# Side-chain swaps in a minibinder against polynucleotide kinase

The target was polynucleotide kinase, an enzyme that phosphorylates the 5′ ends of nucleic acids; the sequence used may represent just one domain. The site combined loops and helices bearing aromatic, aliphatic and charged side chains.

Target sequence: MREVYIFDIDGCVMSPIFPDFNNNESREKVVGDAVHNGNGIKLFPDFVKYYKKYCTQAESIFFITGRKRSEFGKLTNKHLLPLVNIKKFSVIYYPEAKPHKIRKYFNWKAKKIKAIIKSTTNKKDINIAKKVNYIFNIFDDLNDYFLKIRRYKDKQDVQIRLTLIEDENSWNQFLQ

Starting binder, 63 residues: RRKTDEELLDEFYRKLTAIAERQEAGDPSASAEIVRLTAKYRPRLSSKQAKKRLYLIVFLAVF

Initially the binder relied mostly on its third helix and C-terminal residue, setting nonpolar side chains against target Phe21, Ile102 and Tyr105, and basic ones against target Asp141, Asp144 and Asp167. Each round modified the current lead and was compared with it. All structures and outcomes were computed predictions, not laboratory measurements.

## Gln23Phe and Ser31Ala

Model output for Gln23Phe with Ser31Ala indicated greatly improved binding, and the variant became the current lead. Neither original residue had touched the target consistently. Binder Phe23 now lay against target Phe21, Ser26, Arg27 and Val30, and binder Ala31 also met target Phe21. Covering this partly nonpolar surface probably explained the gain, although the swaps were not tested separately.

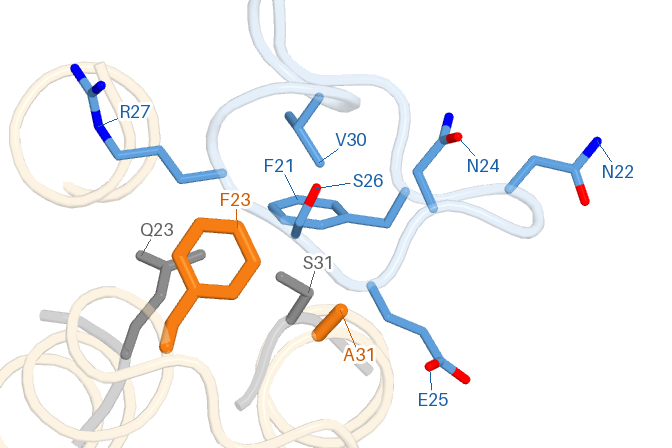
Gln23Phe and Ser31Ala near target Phe21, Ser26, Arg27 and Val30, with old side chains gray, new ones orange and target residues blue. Only one of the repeated predictions is pictured each time, with dashes for its possible hydrogen bonds; the discussion ignores those that don't recur across predictions.

## Leu60Ile, Val62Leu and Phe63His

With Leu60Ile, Val62Leu and Phe63His, predicted binding went down sharply, and the lead was kept. Binder Leu60 had rested on target His100 and Tyr105, binder Val62 on target Pro19 and Phe21, and binder Phe63 among target Phe18, Pro19, Val30, Val31, Ala34 and Phe72. The variant could not be placed reliably. Polar histidine plausibly suited that hydrophobic pocket poorly, but any of the swaps could have contributed.

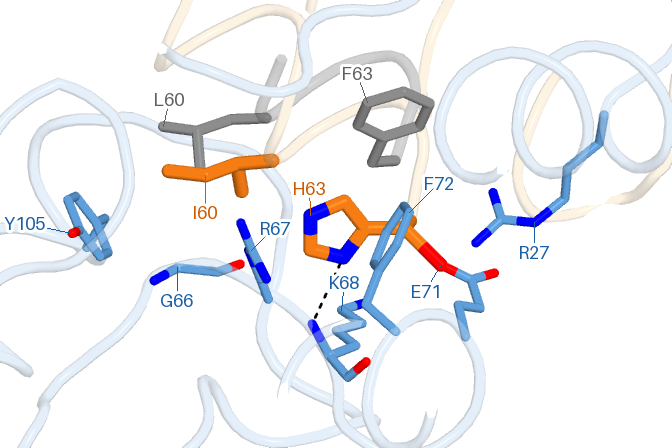
Phe63His and Leu60Ile near target Arg27, Arg67, Phe72 and Tyr105.

## Leu60Glu

Modeling suggested that, upon Leu60Glu, the binder lost much of its affinity, and the swap was discarded. Leucine had packed against target His100 and Tyr105, whereas glutamate left no dependable binding geometry. This single change implied that the site favored leucine's nonpolar shape over a carboxylate, which is costly to remove from water.

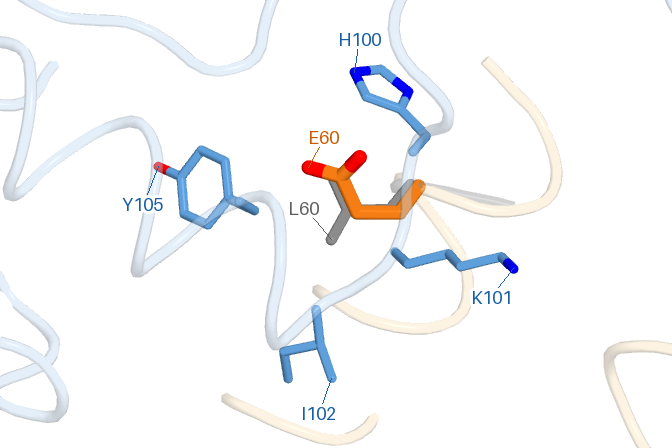
Leu60Glu, overlaid on the earlier design's pose, near target His100, Lys101, Ile102 and Tyr105.

## Lys48Pro

Model output for Lys48Pro showed essentially unaltered binding, so the lead stood. Proline gave up lysine's salt bridge to target Asp167 and made no lasting contact, while binder Thr17 gained one with target His100. The bridge therefore appeared dispensable.

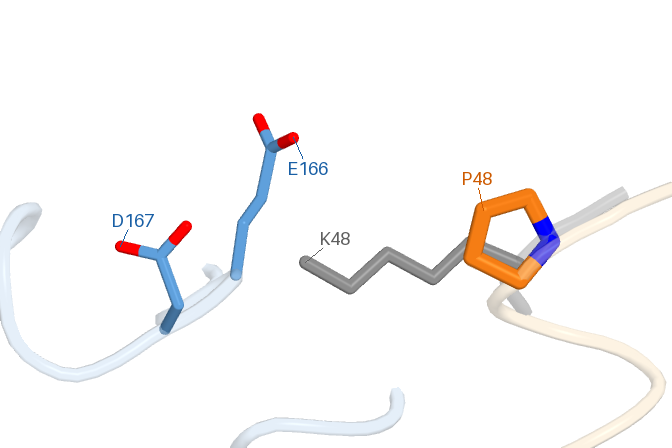
Lys48Pro near target Glu166 and Asp167.

## Tyr13Trp, Ile34Phe and Lys52His

After Tyr13Trp, Ile34Phe and Lys52His, predicted binding fell steeply, and none was retained. Binder Tyr13 had touched target Lys101, and binder Ile34 target Phe21. Binder Lys52 had paired with target Asp141 and hydrogen-bonded to the backbone of target Glu166. Histidine, shorter and mostly neutral, would struggle to replace it, but the variant's uncertain placement left the cause unresolved.

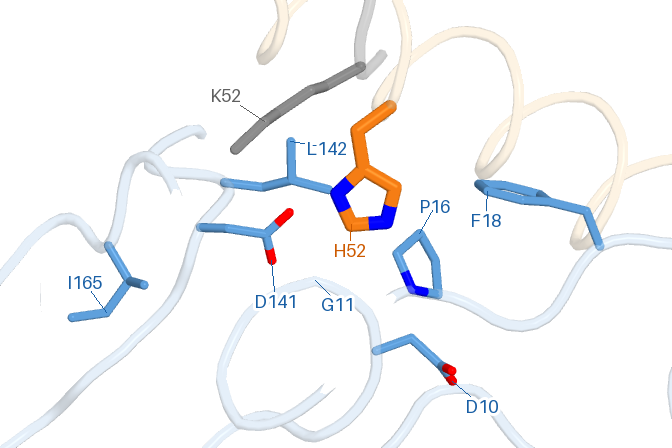
Lys52His near target Phe18, Asp141, Leu142 and Ile165.

## Asp27Trp and Phe59Ile

Modeling suggested that Asp27Trp with Phe59Ile cost the binder much of its affinity, leaving the lead unchanged. Binder position 27 only grazed target Glu25 with either side chain. Binder Phe59 had covered target Ile17, Gly66 and Arg67, whereas isoleucine reached only target Pro19. Loss of the ring's broad face seemed the likelier cause.

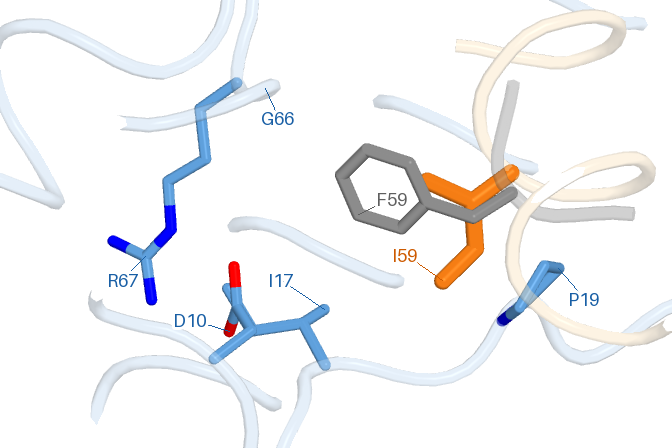
Phe59Ile near target Ile17, Pro19, Gly66 and Arg67.

## Glu24His, Pro28Lys and Arg53Lys

Model output for Glu24His, Pro28Lys and Arg53Lys indicated improved binding, and all three entered the lead. Binder His24 replaced a salt bridge to target Arg27 with a hydrogen bond and packing, and binder Lys28 settled against target Glu25, which proline had scarcely reached. Binder Lys53 kept the salt bridge to target Asp144, lost a hydrogen bond to target Asn143 and added contact with target Phe106. The extra packing may have helped, but no swap could be credited alone.

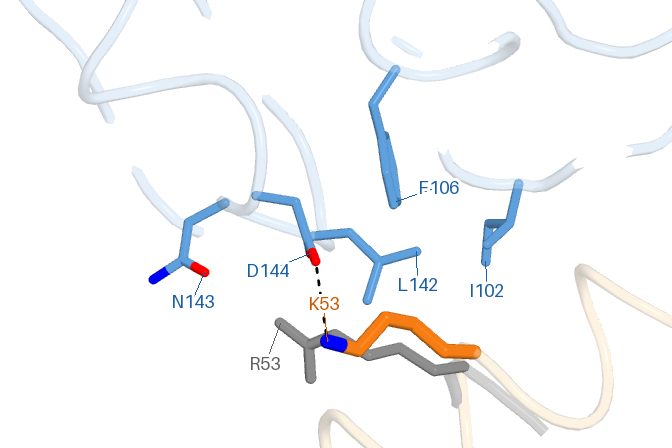
Arg53Lys near target Ile102, Phe106, Asn143 and Asp144.

## Val35Ala

With Val35Ala, predicted binding stayed about level, and the lead kept valine. Alanine still touched target Phe21, although binder Tyr13 lost contact with target His100. Valine's additional bulk apparently contributed little here.

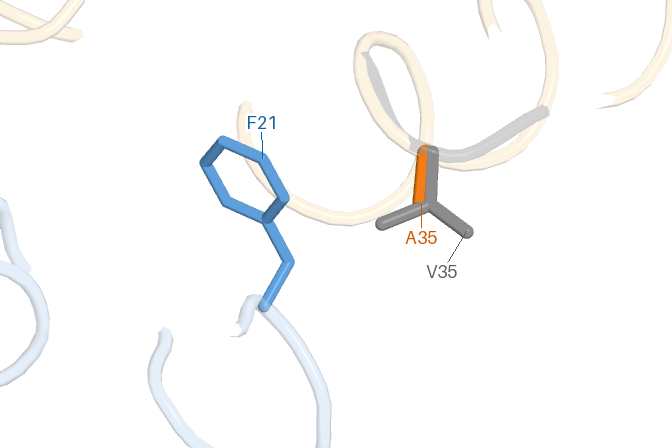
Val35Ala beside target Phe21.

## Phe23Met, Ile34Val and Leu56Val

Modeling suggested that, upon Phe23Met, Ile34Val and Leu56Val, the binder lost affinity, so the set was dropped. Of the phenylalanine's partners, binder Met23 kept only target Arg27. Binder Val56 no longer reached target Phe106, while binder Val34 still met target Phe21. Thinner nonpolar coverage at binder positions 23 and 56 was a reasonable explanation.

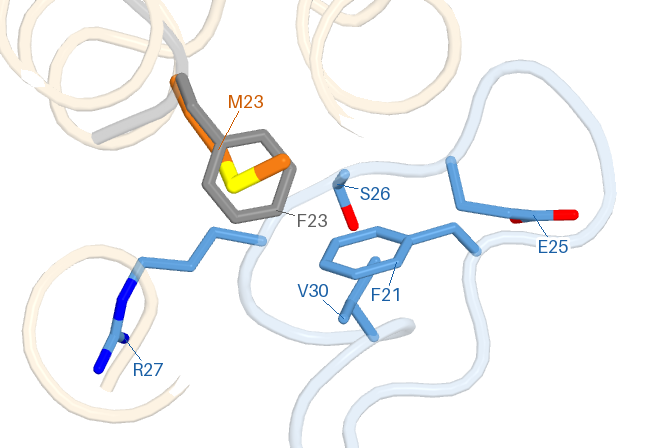
Phe23Met near target Phe21, Ser26, Arg27 and Val30.

## Ile34Arg and Leu60Ala

Model output for Ile34Arg with Leu60Ala showed severely impaired binding, and the lead stood. Binder Arg34 left target Phe21 for a hydrogen bond to the backbone of target Asn24. Binder Ala60 engaged target His100 but lost leucine's contacts with target Tyr94 and Tyr105. The binder also shifted, separating its Phe23 from target Phe21, Ser26 and Arg27. The new contacts apparently could not offset the lost packing.

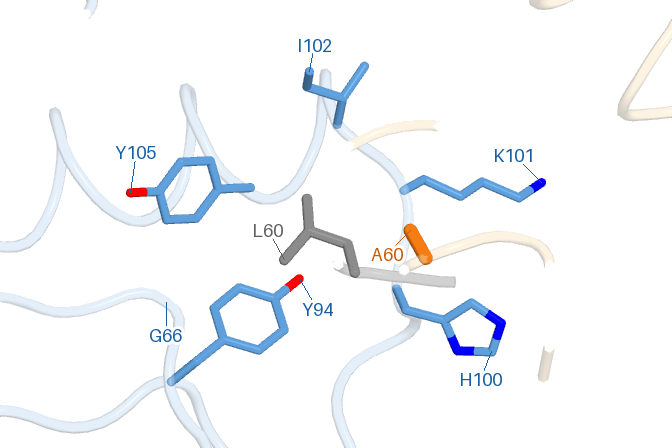
Leu60Ala near target Tyr94, His100 and Tyr105.

## Leu56Phe and Leu60Phe

With Leu56Phe and Leu60Phe, predicted binding dropped sharply, and both leucines stayed. Binder Phe56 exchanged target Phe106 for Leu142, while binder Phe60 added target His100 and Lys101 to Tyr94 and Tyr105. These contacts did not explain the loss, though the rigid rings may have fitted less comfortably than leucine.

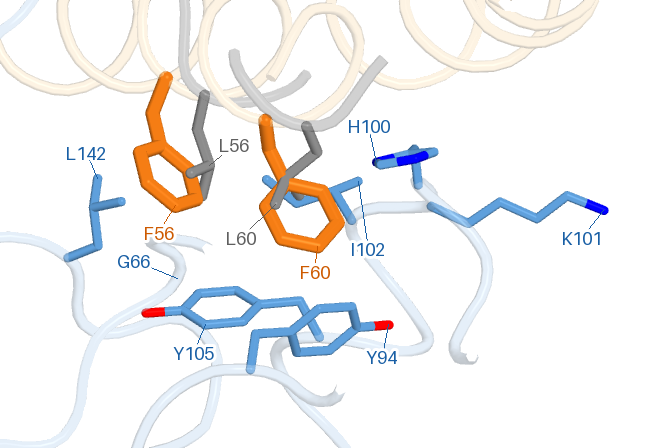
Leu60Phe and Leu56Phe near target Tyr94, His100, Ile102, Tyr105 and Leu142.

## Ala32Asn, Lys52Phe and Val62Arg

Modeling suggested a large loss of affinity upon Ala32Asn, Lys52Phe and Val62Arg, and none was carried forward. No trustworthy arrangement of the complex emerged. Binder Ala32 had lacked a steady partner, so suspicion fell on the other swaps: phenylalanine could not form a salt bridge to target Asp141, and arginine put charge where valine had met target Pro19 and Phe21.

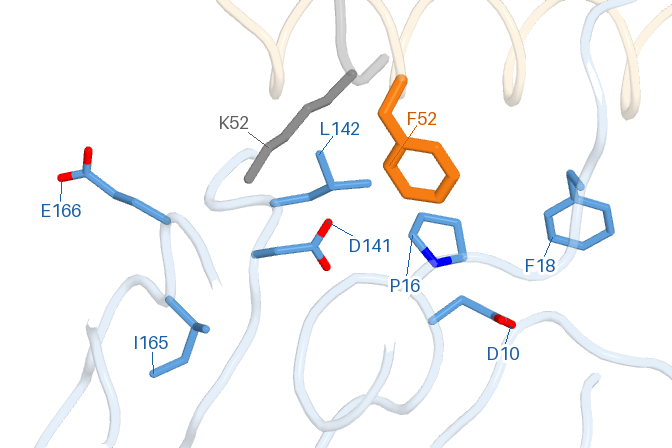
Lys52Phe near target Asp141, Leu142 and Glu166.

## Tyr13Glu

Model output for Tyr13Glu indicated improved binding, making this variant the current lead. Tyrosine had leaned on target His100 and Lys101. Glutamate packed against target Lys101 and Ile102 and hydrogen-bonded to the latter's backbone. A carboxylate is a good acceptor for a backbone amide, so this bond probably contributed, perhaps aided by the lysine's nearby positive charge.

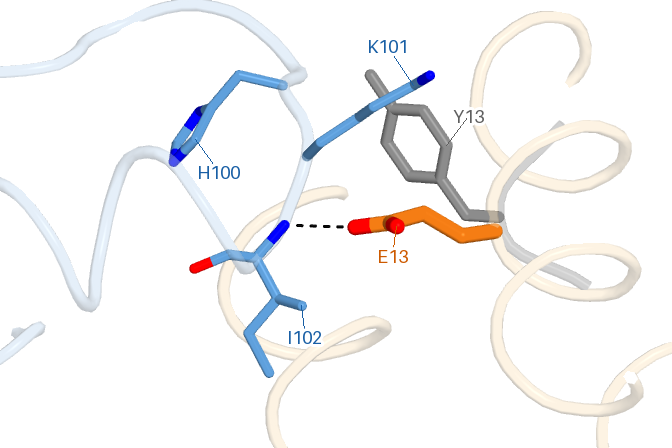
Tyr13Glu near target His100, Lys101 and Ile102.

## Ala18Glu, His24Glu and Ala31Ser

After Ala18Glu, His24Glu and Ala31Ser, predicted binding hardly moved, and the lead was kept. Binder position 18 remained without a steady contact. Binder Glu24 traded packing on target Arg27 and Pro99 for a salt bridge to that arginine, and binder Ser31 preserved contact with target Phe21 and Glu25. Tolerance of these two reversions hinted that the earlier gains owed more to their companion swaps, such as Gln23Phe.

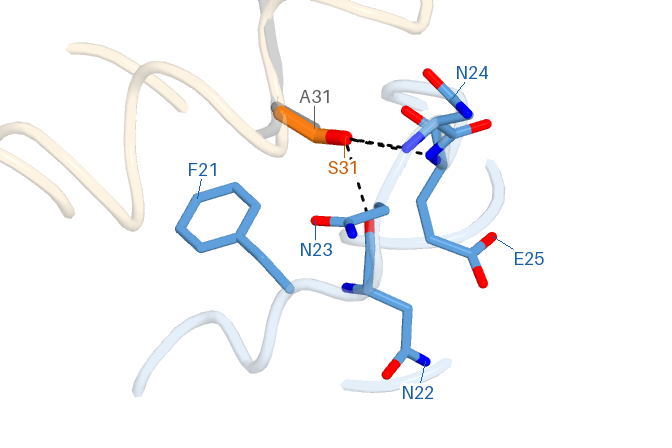
Ala31Ser near target Phe21, Asn24 and Glu25.

## Gln49Arg and Val62Ala

Modeling suggested that, upon Gln49Arg and Val62Ala, the binder roughly retained its affinity; neither swap was adopted. Binder Arg49 still touched target Leu142 but lost the hydrogen bond to the backbone of target Asp141. Binder Ala62 released target Pro19, yet kept target Phe21 and its own backbone's bond to target Arg27. A new salt bridge between binder Asp10 and target Arg103 may have offset the losses.

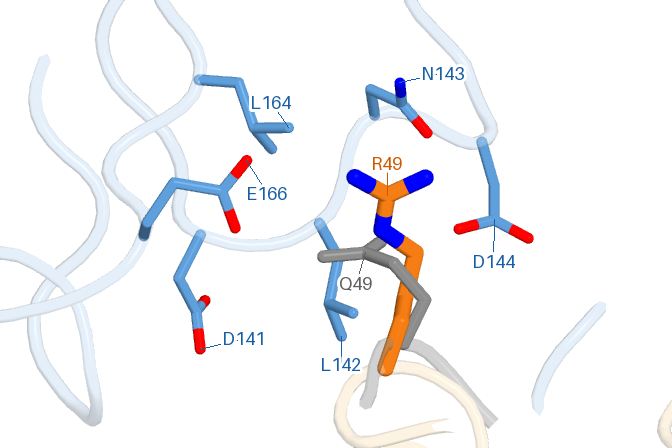
Gln49Arg near target Asp141, Leu142 and Glu166.

## Phe23Arg, Leu56Val and Leu60Val

Model output for Phe23Arg, Leu56Val and Leu60Val showed greatly impaired binding, and the lead stood. Binder Arg23 lost target Phe21, Ser26 and Val30 and brought like charge close to target Arg27. Binder Val56 fell short of target Phe106, and binder Val60 of target Ile102. Repulsion and reduced packing probably acted together.

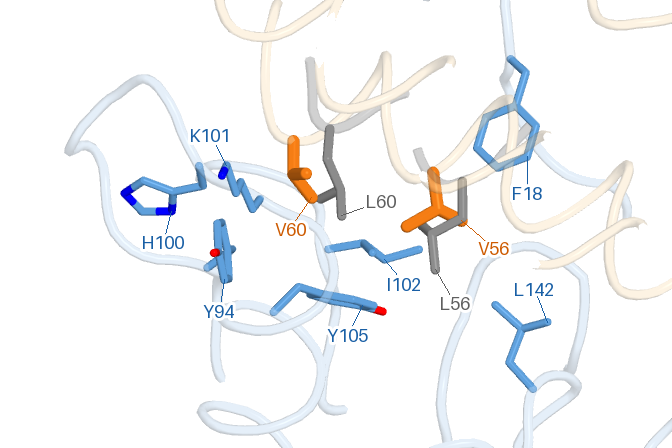
Leu60Val and Leu56Val near target Tyr94, His100, Ile102 and Tyr105.

## The resulting design and the target's preferences

The best design carried Tyr13Glu, Gln23Phe, Glu24His, Pro28Lys, Ser31Ala and Arg53Lys. It was predicted to bind far better than the starting binder, with a confidently modeled interface.

Final sequence: RRKTDEELLDEFERKLTAIAERFHAGDKSAAAEIVRLTAKYRPRLSSKQAKKKLYLIVFLAVF

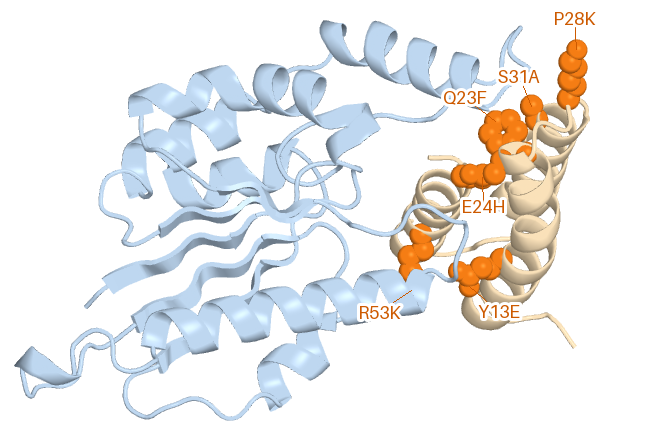
The final complex, with the target pale blue, the binder pale orange and side chains that differ from the start as orange spheres.

The predictions favored a closely fitted hydrophobic center. Binder Leu56 and Leu60 lay against target Ile102 and Tyr105, binder Phe59 against target Ile17 and Arg67, and binder Phe63 in the pocket around target Val30 and Phe72. Binder Phe23 and Ile34 covered target Phe21. Around this center, the favored polar residues were binder Glu13 at the backbone of target Ile102, and binder Lys52 and Lys53 opposite target Asp141 and Asp144. Binder positions 18, 24, 31, 35, 48 and 49 tolerated the swaps tried, and position 62 accepted alanine.

The predictions argued most consistently against replacing binder Leu60: every smaller, β-branched, aromatic or acidic substitute came with a large loss, although only glutamate was tested alone. On the less direct evidence of combined swaps, they also disfavored resizing binder Leu56, replacing its phenylalanines at 23, 59 or 63, removing the charge of its Lys52, and placing arginine at its positions 23, 34 or 62.